Nanobody substitutions against the flagellar protein FliT

The helical surface of FliT, a flagellar protein from Burkholderiales, poses a mixed chemical problem. Aromatic and aliphatic side chains lie among acids, bases and amides, so a binder has to cover nonpolar surface while leaving polar groups with either water or a partner. The binder here is a nanobody (VHH). All structures and binding outcomes are computed predictions, and none has been tested by experiment.

Target sequence: MNANEVLAMYENLAGLTRQMSEAAKAGDWNEFANLNVEAKVEARSAAAGMPALEGAQRLRKIDLLKQLMANDRAIRDVTEPFDGQLDRALQAH

Starting nanobody: QVQLVESGGGLVQAGGSLRLSCAASGSISDFYAMGWYRQAPGKQRELVAAILRGGSTVYADSVKGRFTLSRDNAKNTVYLQMNSLKPEDTAVYYCNVMDINGYWGQGTQVTVSS

This is the structural model for those sequences.
């Protein structure tokens, strides 16, 4: 990948993970799952390795990574609420 | 790296049951949910069932009351019990870990004959 392709990937991932957080908050798990597949496809390019970024491009990458982390946290707030842990221990399947 | 291993598919008569399982071969430390998709030929992939990290389950309307998803927390394994199977349940069933990492099963064929 080149530097522009790396940034495009992170921009796409930031957008996809934001949409995932919105779908999770809305309880739209089919849309969440579809968006997650798209995010995994987008992220596969990174498996081949990525160039180091410098200057403004490195700063933009850092900002996009912060957005990804915020979106990830928002999703986890919906998917890991403590209130379900006791119920699991008491419920039979 | 982590790999997902699916099993339990096969051929079954309408009204019958199958149990699918999906086991992670390594440690999965950060995920949102685990579950099953299915895709029939010529159709869009659809979510069948998922269990959220916190333990809540979700099901497609078409399978509610017939399919039950459960998780073995100690093994990072999910099971899909499929009862009262119908021909329209015929598809390739894929196990998936919903996260930003690229975990994806190879799929297991389920065929329901009339």
């Amino acid at each position: 990948m080149n530097a522009n392709e790396v940034l495009a990937m992170y921009e796409n991932l930031a957008g996809l993970t934001r949409q995932m957080s919105e779908a999770a908050k809305a309880g739209d798990w089919n849309e969440f799952a579809n968006l997650n597949v798209e995010a995994k496809v987008e992220a596969r390019s990174a498996a081949a390795g990525m160039p180091a970024l410098e200057g403004a491009q490195r700063l933009r990458k850092i900002d996009l990574l912060k957005q990804l982390m915020a979106n990830d946290r928002a999703i986890r707030d919906v998917t890991e609420p403590f209130d379900g842990q006791l119920d699991r221990a008491l419920q039979a399947h | 790296q982590v790999q997902l291993v699916e099993s339990g598919g096969g051929l079954v008569q309408a009204g019958g049951s199958l149990r699918l399982s999906c086991a992670a071969s390594g440690s999965i430390s950060d995920f949102y949910a685990m579950g099953w998709y299915r895709q029939a030929p010529g159709k869009q992939r659809e979510l069948v069932a998922a269990i959220l990290r916190g333990g809540s389950t979700v099901y497609a309307d078409s399978v509610k009351g017939r399919f039950t998803l459960s998780r073995d927390n100690a093994k990072n394994t999910v099971y899909l019990q499929m009862n009262s199977l119908k021909p329209e349940d015929t598809a390739v069933y894929y196990c998936n870990v919903m996260d930003i990492n690229g975990y994806w099963g190879q799929g297991t064929q389920v065929t329901v004959s009339s």

Residues are numbered sequentially along each chain, not by an antibody scheme. Each step is compared with the working design, the best sequence so far.

Step 1 makes D99A in CDR3, and predicted affinity increases greatly. Position 99 hydrogen-bonds to target Asn36 through its backbone, so alanine keeps the bond. The nanobody shifts: its Tyr32 reaches target Thr79 and its Met98 meets target Trp29, while its Val97 loses a backbone bond to target Lys40. A plausible reading is that the aspartate carries a charge into the interface without a partner to repay its lost hydration. Ala99 is carried forward.

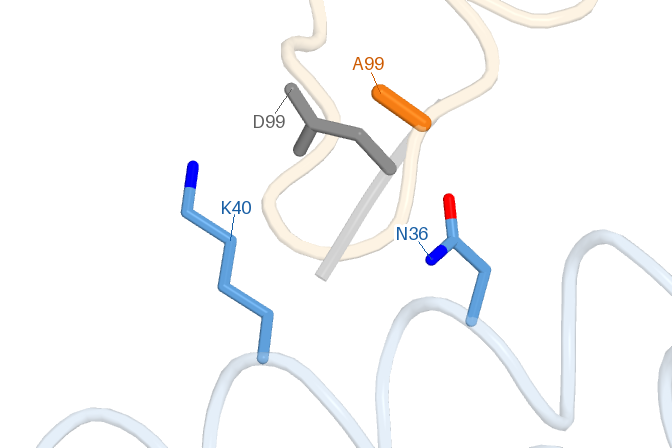
D99A beside target Asn36 and Lys40, with the old side chain gray, the new one orange and target residues blue. Here and below, any dashes link polar atoms that lie close in one sampled model; the text counts only contacts that most of the models share.

Step 2 combines D30N and Y32W in CDR1 with V58F in CDR2, and is predicted to strengthen binding. Binder Trp32 keeps the tyrosine's hydrogen bond to target Asp72, adding contact with target Met20 and a backbone bond to target Thr79. Binder Phe58 lies against target Trp29, which valine only grazes, and against target Asn30. The binder's own Asn30 gives up a salt bridge to target Arg76. The larger rings probably cover nonpolar surface better, though no substitution can be credited alone. All three enter the working design.

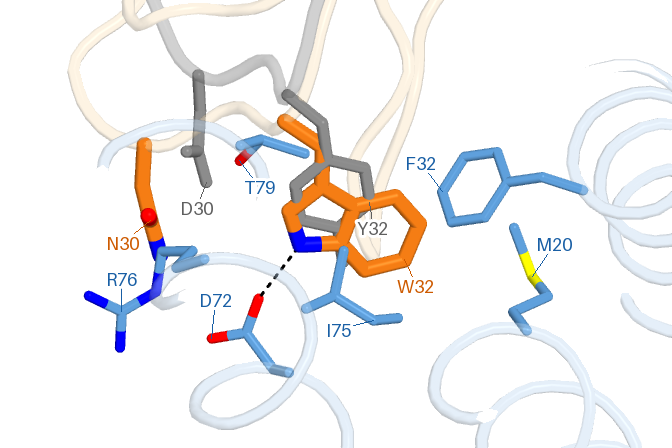
Y32W and D30N with target Met20, Phe32, Asp72, Ile75, Arg76 and Thr79.

Step 3 revisits those positions with N30S, W32Y and F58K. Predicted affinity decreases. Binder Ser30 stays marginal, Tyr32 loses target Met20 and the backbone bond to target Thr79, and Lys58 hardly reaches target Trp29. Reduced aromatic packing is the likely cost, and the set is dropped.

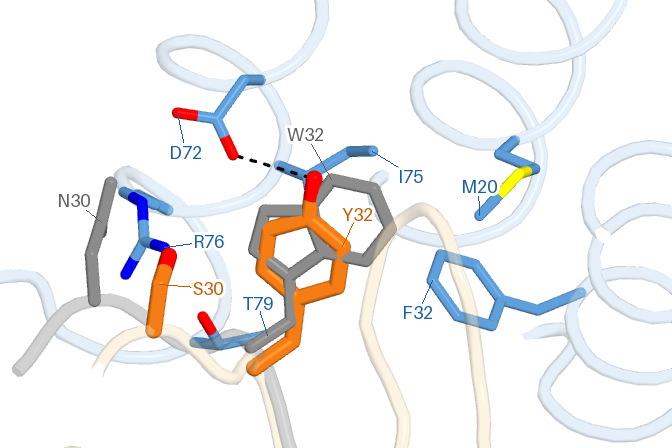
W32Y and N30S with target Met20, Phe32, Asp72, Arg76 and Thr79.

Step 4, R53Y and F58R in CDR2 with I100Y in CDR3, is predicted to destabilize the complex greatly. Binder Tyr53 still touches target Glu80 but cannot form arginine's salt bridge. Binder Arg58 keeps target Trp29 and loses target Asn30, while Tyr100, like isoleucine, contacts only target Leu68. The pose moves, and binder Trp32 loses its contact with target Arg76 and its backbone bond to target Thr79. These losses may add up, and none of the substitutions is kept.

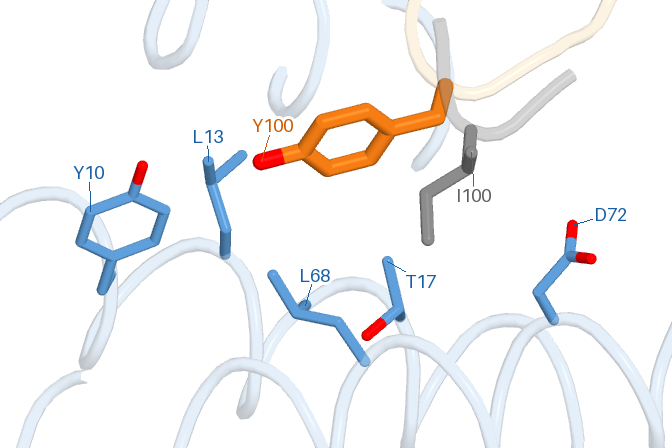
I100Y with target Tyr10, Leu13, Thr17, Leu68 and Asp72.

Step 5 tries I100W alone, which is predicted to weaken binding. The indole extends beyond target Leu68 to Thr17 and Asp72, and a hydrogen bond forms with the latter. These added contacts do not explain the decline. The working design keeps Ile100.

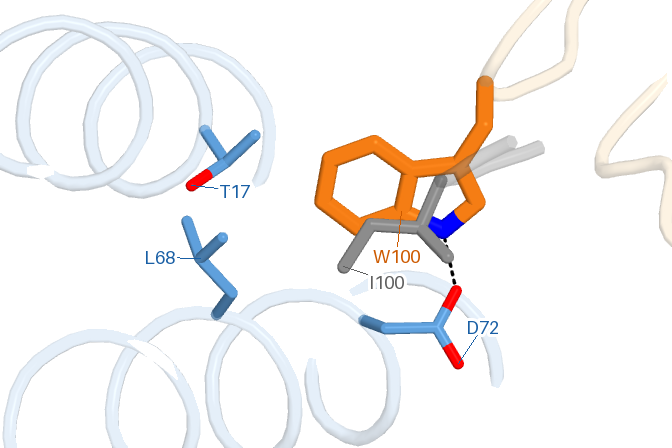
I100W with target Thr17, Leu68 and Asp72.

Step 6 joins M34V in CDR1 to I100W and N101D in CDR3, and is predicted to stabilize the complex. Binder Trp100 again covers target Thr17, Leu68 and Asp72. Binder Asp101 forms a salt bridge with target Arg44, where asparagine has no lasting contact, and the binder backbone at 97 and 99 regains bonds to target Lys40 and Asn36. Position 34 has no consistent target contact either way. Since I100W alone is unfavorable, the gain depends on one or both companions, perhaps through an acid settling CDR3 against a basic patch or valine adjusting the nanobody's internal packing. All three are carried forward.

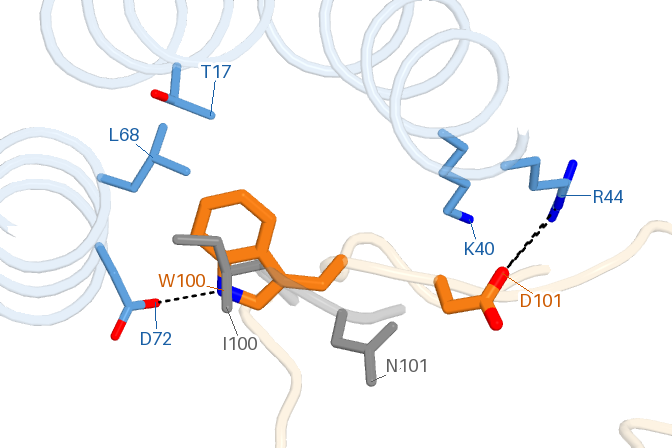
I100W and N101D with target Thr17, Lys40, Arg44, Leu68 and Asp72.

Step 7 makes W32M in CDR1 with D101W and G102E in CDR3, and predicted affinity decreases sharply. The variant cannot be placed reliably, so only the old contacts offer clues. Methionine lacks the ring NH that can bond to target Asp72, tryptophan cannot form a salt bridge with target Arg44, and glutamate adds bulk where the backbone of binder Gly102 bonds to that arginine. The working design stands.

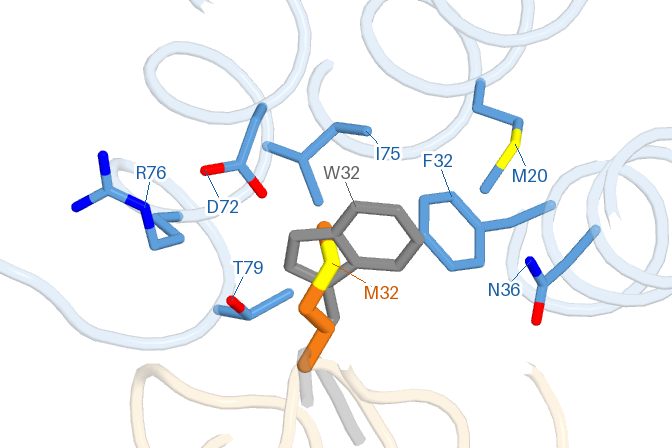
W32M laid onto the earlier design's pose, with target Met20, Phe32, Asp72 and Ile75.

Step 8 tests W32F, W100R and D101E, together predicted to weaken binding greatly. No dependable pose emerges. Phenylalanine cannot donate a side-chain hydrogen bond to target Asp72, arginine would bring charge near target Leu68, and glutamate lengthens the acid facing target Arg44. Any of these could contribute, and all are discarded.

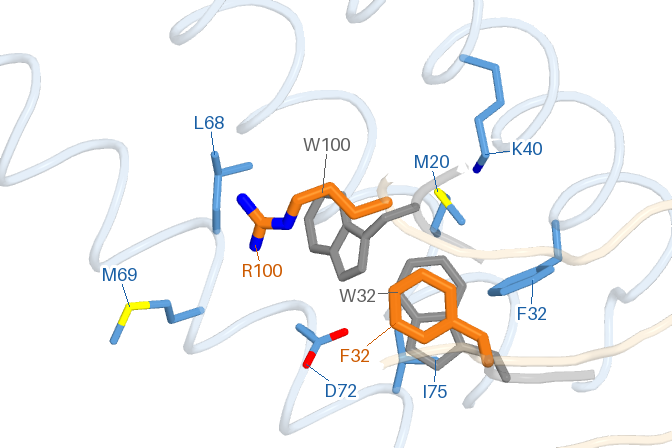
W32F and W100R with target Met20, Phe32, Lys40, Leu68 and Asp72.

In step 9, W32F comes with S56R and F58V in CDR2, and predicted affinity decreases. In a shifted pose, binder Phe32 still meets the target's Phe32 and Ile75, but loses target Met20, target Thr79 and the hydrogen bond to target Asp72. Binder Arg56 only brushes target Val78, and Val58 stays on target Trp29. The result fits a preference for tryptophan at 32 without isolating it, and the working design is unchanged.

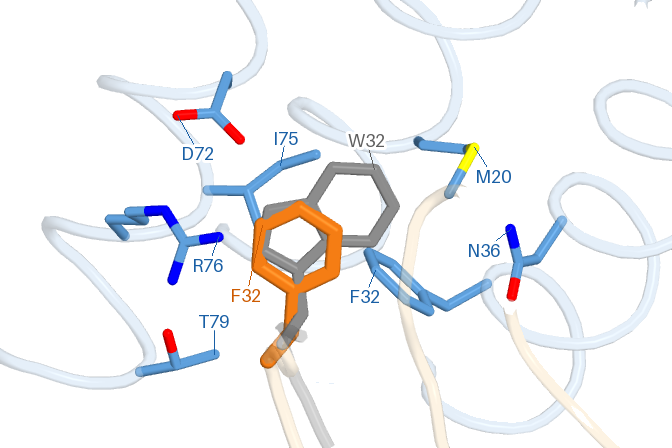
W32F with target Met20, Phe32, Asp72, Ile75, Arg76 and Thr79.

Step 10 introduces L52H and G54F in CDR2 with G102S in CDR3, and is predicted to destabilize the complex severely. The modelled placement is uncertain. In the working design, Leu52 rests on target Trp29 and Thr79, while Gly54 and Gly102 make backbone bonds to target Thr79 and Arg44. New side chains may obstruct these close approaches, and histidine makes a nonpolar contact more polar. Nothing is retained.

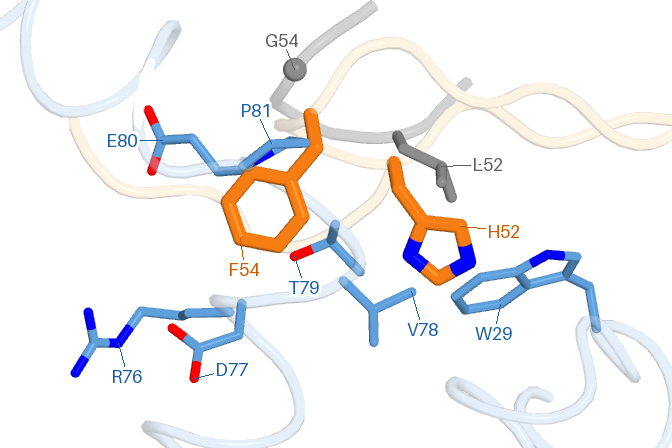
L52H and G54F laid onto the earlier design's pose, with target Trp29, Val78, Thr79 and Glu80.

Step 11 makes F58M in CDR2 with A99S and Y103N in CDR3, a set predicted to weaken binding. Binder Met58 keeps target Trp29, and Ser99 keeps the backbone bond to target Asn36. The clearest change is at target Arg44, which loses both the ring of binder Tyr103 and the salt bridge from binder Asp101. That may matter, as may a polar group at 99 or the missing ring at 58. The set is dropped.

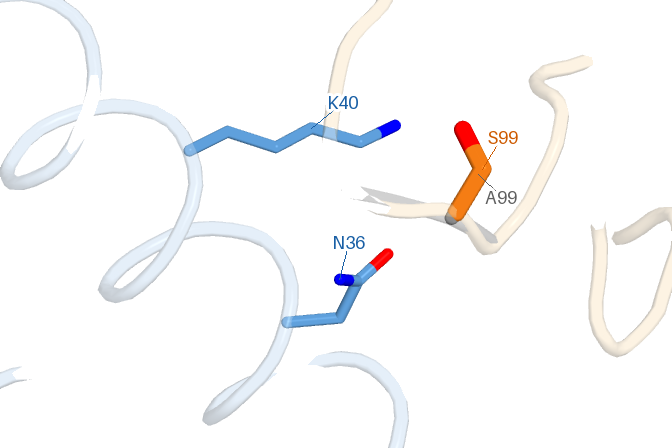
A99S with target Asn36 and Lys40.

Step 12 brings F58I, W100D and G102D, with a large decrease in predicted affinity. There is no trustworthy pose to inspect. An aspartate at binder position 100 would replace broad packing with a negative charge near target Asp72, and one at 102 could disturb the backbone bond to target Arg44. Isoleucine also removes the ring beside target Trp29. The working design stays.

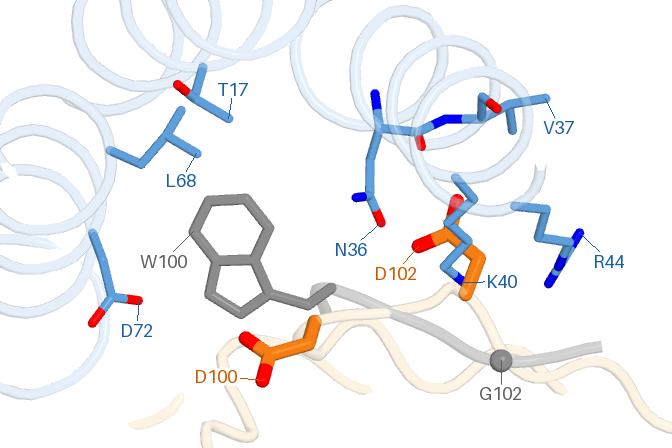
W100D and G102D laid onto the earlier design's pose, with target Thr17, Lys40, Arg44, Leu68 and Asp72.

Step 13 is the single CDR2 substitution L52E, predicted to weaken binding greatly. The variant has no reliable placement, but the effect belongs to this position. Leucine lies against target Trp29 and Thr79, and a carboxylate there would probably shed water without gaining a countercharge. Binder Leu52 is kept.

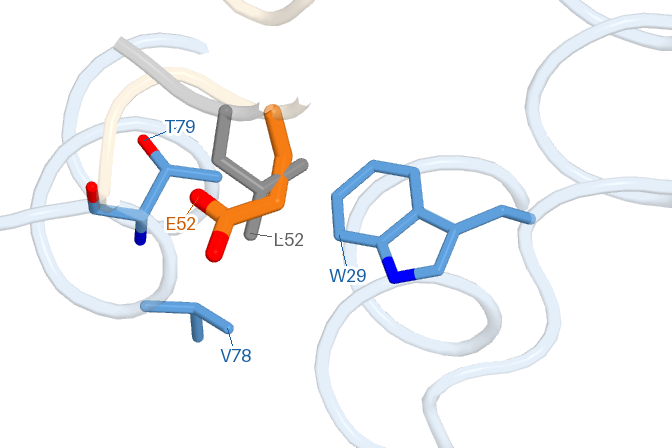
L52E with target Trp29, Val78 and Thr79.

Step 14, Y103E in CDR3, leaves predicted affinity about the same. Despite its opposite charge, glutamate scarcely contacts target Arg44, against which the tyrosine rests. Binder Asp101 loses its salt bridge, while the backbone of binder Gly102 gains a bond to target Lys40. Either that bond compensates or the side-chain contacts with the arginine contribute little. The working design keeps Tyr103.

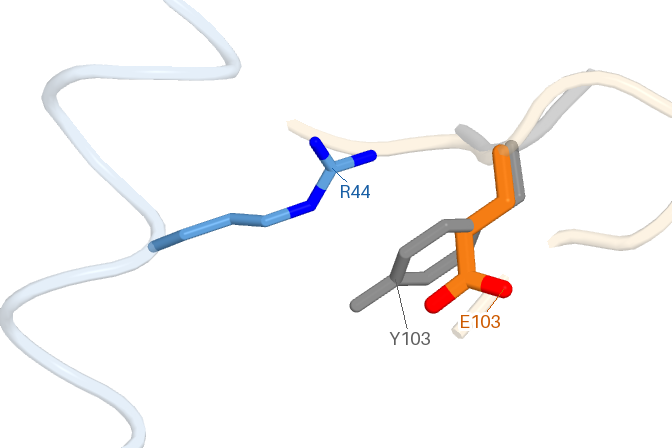
Y103E with target Arg44.

Step 15 makes G102L in CDR3, and predicted affinity decreases steeply. Leucine contacts target Asn36, Val37 and Lys40, but glycine's backbone bond to target Arg44 disappears. Binder Asp101 and Tyr103 also leave that arginine, and binder Val97 loses its bond to target Lys40. The added side chain appears to pry the surrounding loop from its partners, so Gly102 stays.

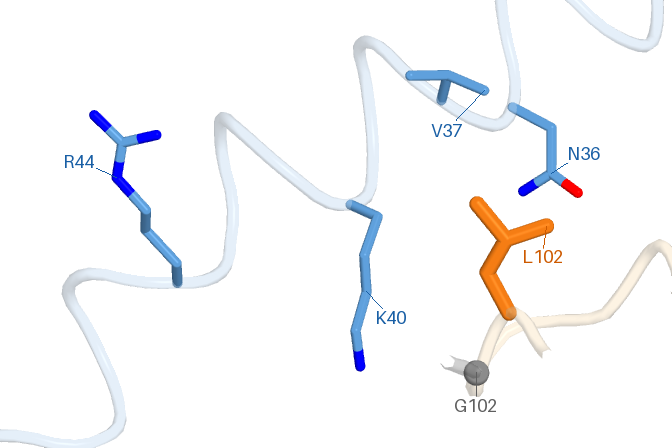
G102L with target Asn36, Val37, Lys40 and Arg44.

Step 16 combines L52D, R53G and G102S, and is predicted to destabilize the complex greatly. The bound geometry is unresolved. An acid at binder position 52 could be enough, judging from step 13, but the variant also removes the arginine that pairs with target Glu80 and puts a side chain at 102. It is discarded.

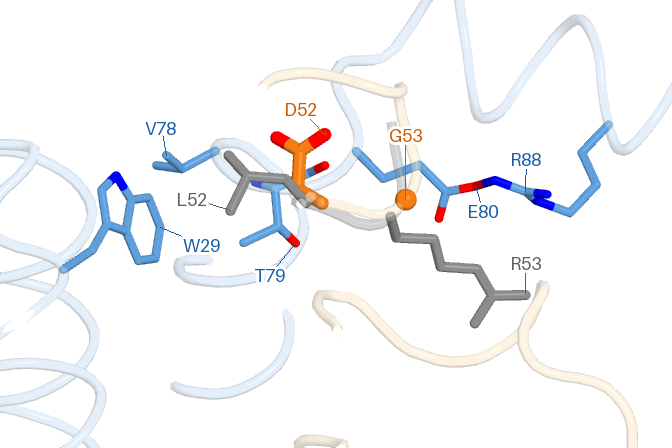
L52D and R53G laid onto the earlier design's pose, with target Trp29, Thr79, Glu80 and Arg88.

Step 17 applies A99D, restoring the starting residue in CDR3, and is predicted to weaken binding. The backbone bond to target Asn36 persists, but binder Trp32 loses contact with target Thr79, and binder Arg53 with target Arg88. As in step 1, an unpaired charge seems costly here, although the difference is smaller. Ala99 remains.

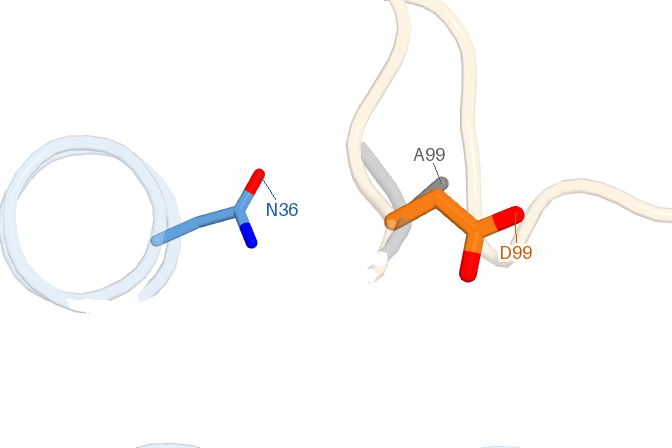
A99D with target Asn36.

The best design overall comes from step 6 and carries D30N, Y32W, M34V, V58F, D99A, I100W and N101D. Its predicted affinity is far above that of the start, and its interface is modelled with confidence.

Final nanobody: QVQLVESGGGLVQAGGSLRLSCAASGSISNFWAVGWYRQAPGKQRELVAAILRGGSTFYADSVKGRFTLSRDNAKNTVYLQMNSLKPEDTAVYYCNVMAWDGYWGQGTQVTVSS

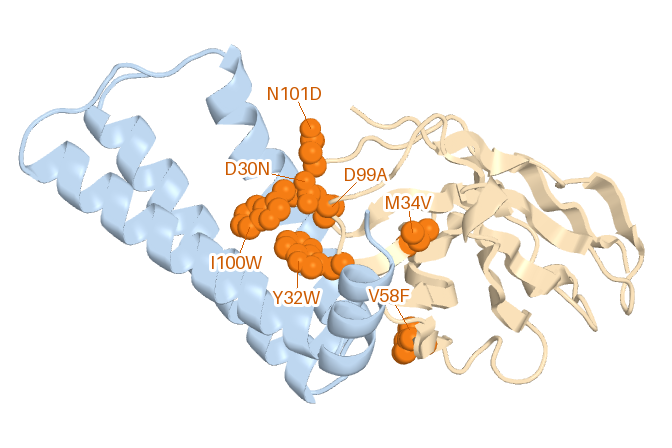
The whole final complex, with the target pale blue, the binder pale orange and side chains that differ from the start as orange spheres.

The predictions favor a binder that covers FliT's nonpolar patches with CDR1 and CDR2. Tryptophan at binder position 32 spans target Met20, Phe32, Ile75 and Thr79 while hydrogen-bonding to target Asp72. Leucine at 52 and phenylalanine at 58 cover target Trp29, arginine at 53 pairs with target Glu80, and glycine at 54 bonds to the backbone of target Thr79. Of these, only position 52 is tested alone, so the other preferences are less certain.

In CDR3, the predictions favor alanine at 99 and glycine at 102, with the loop's backbone bonding to target Asn36, Lys40 and Arg44. Binder Trp100 is favored only in the company of Val34 and Asp101, whereas position 103 accepts tyrosine or glutamate. The models argue against acids at 52 and 99 and bulk at 102, and against judging a larger side chain by its added contacts alone.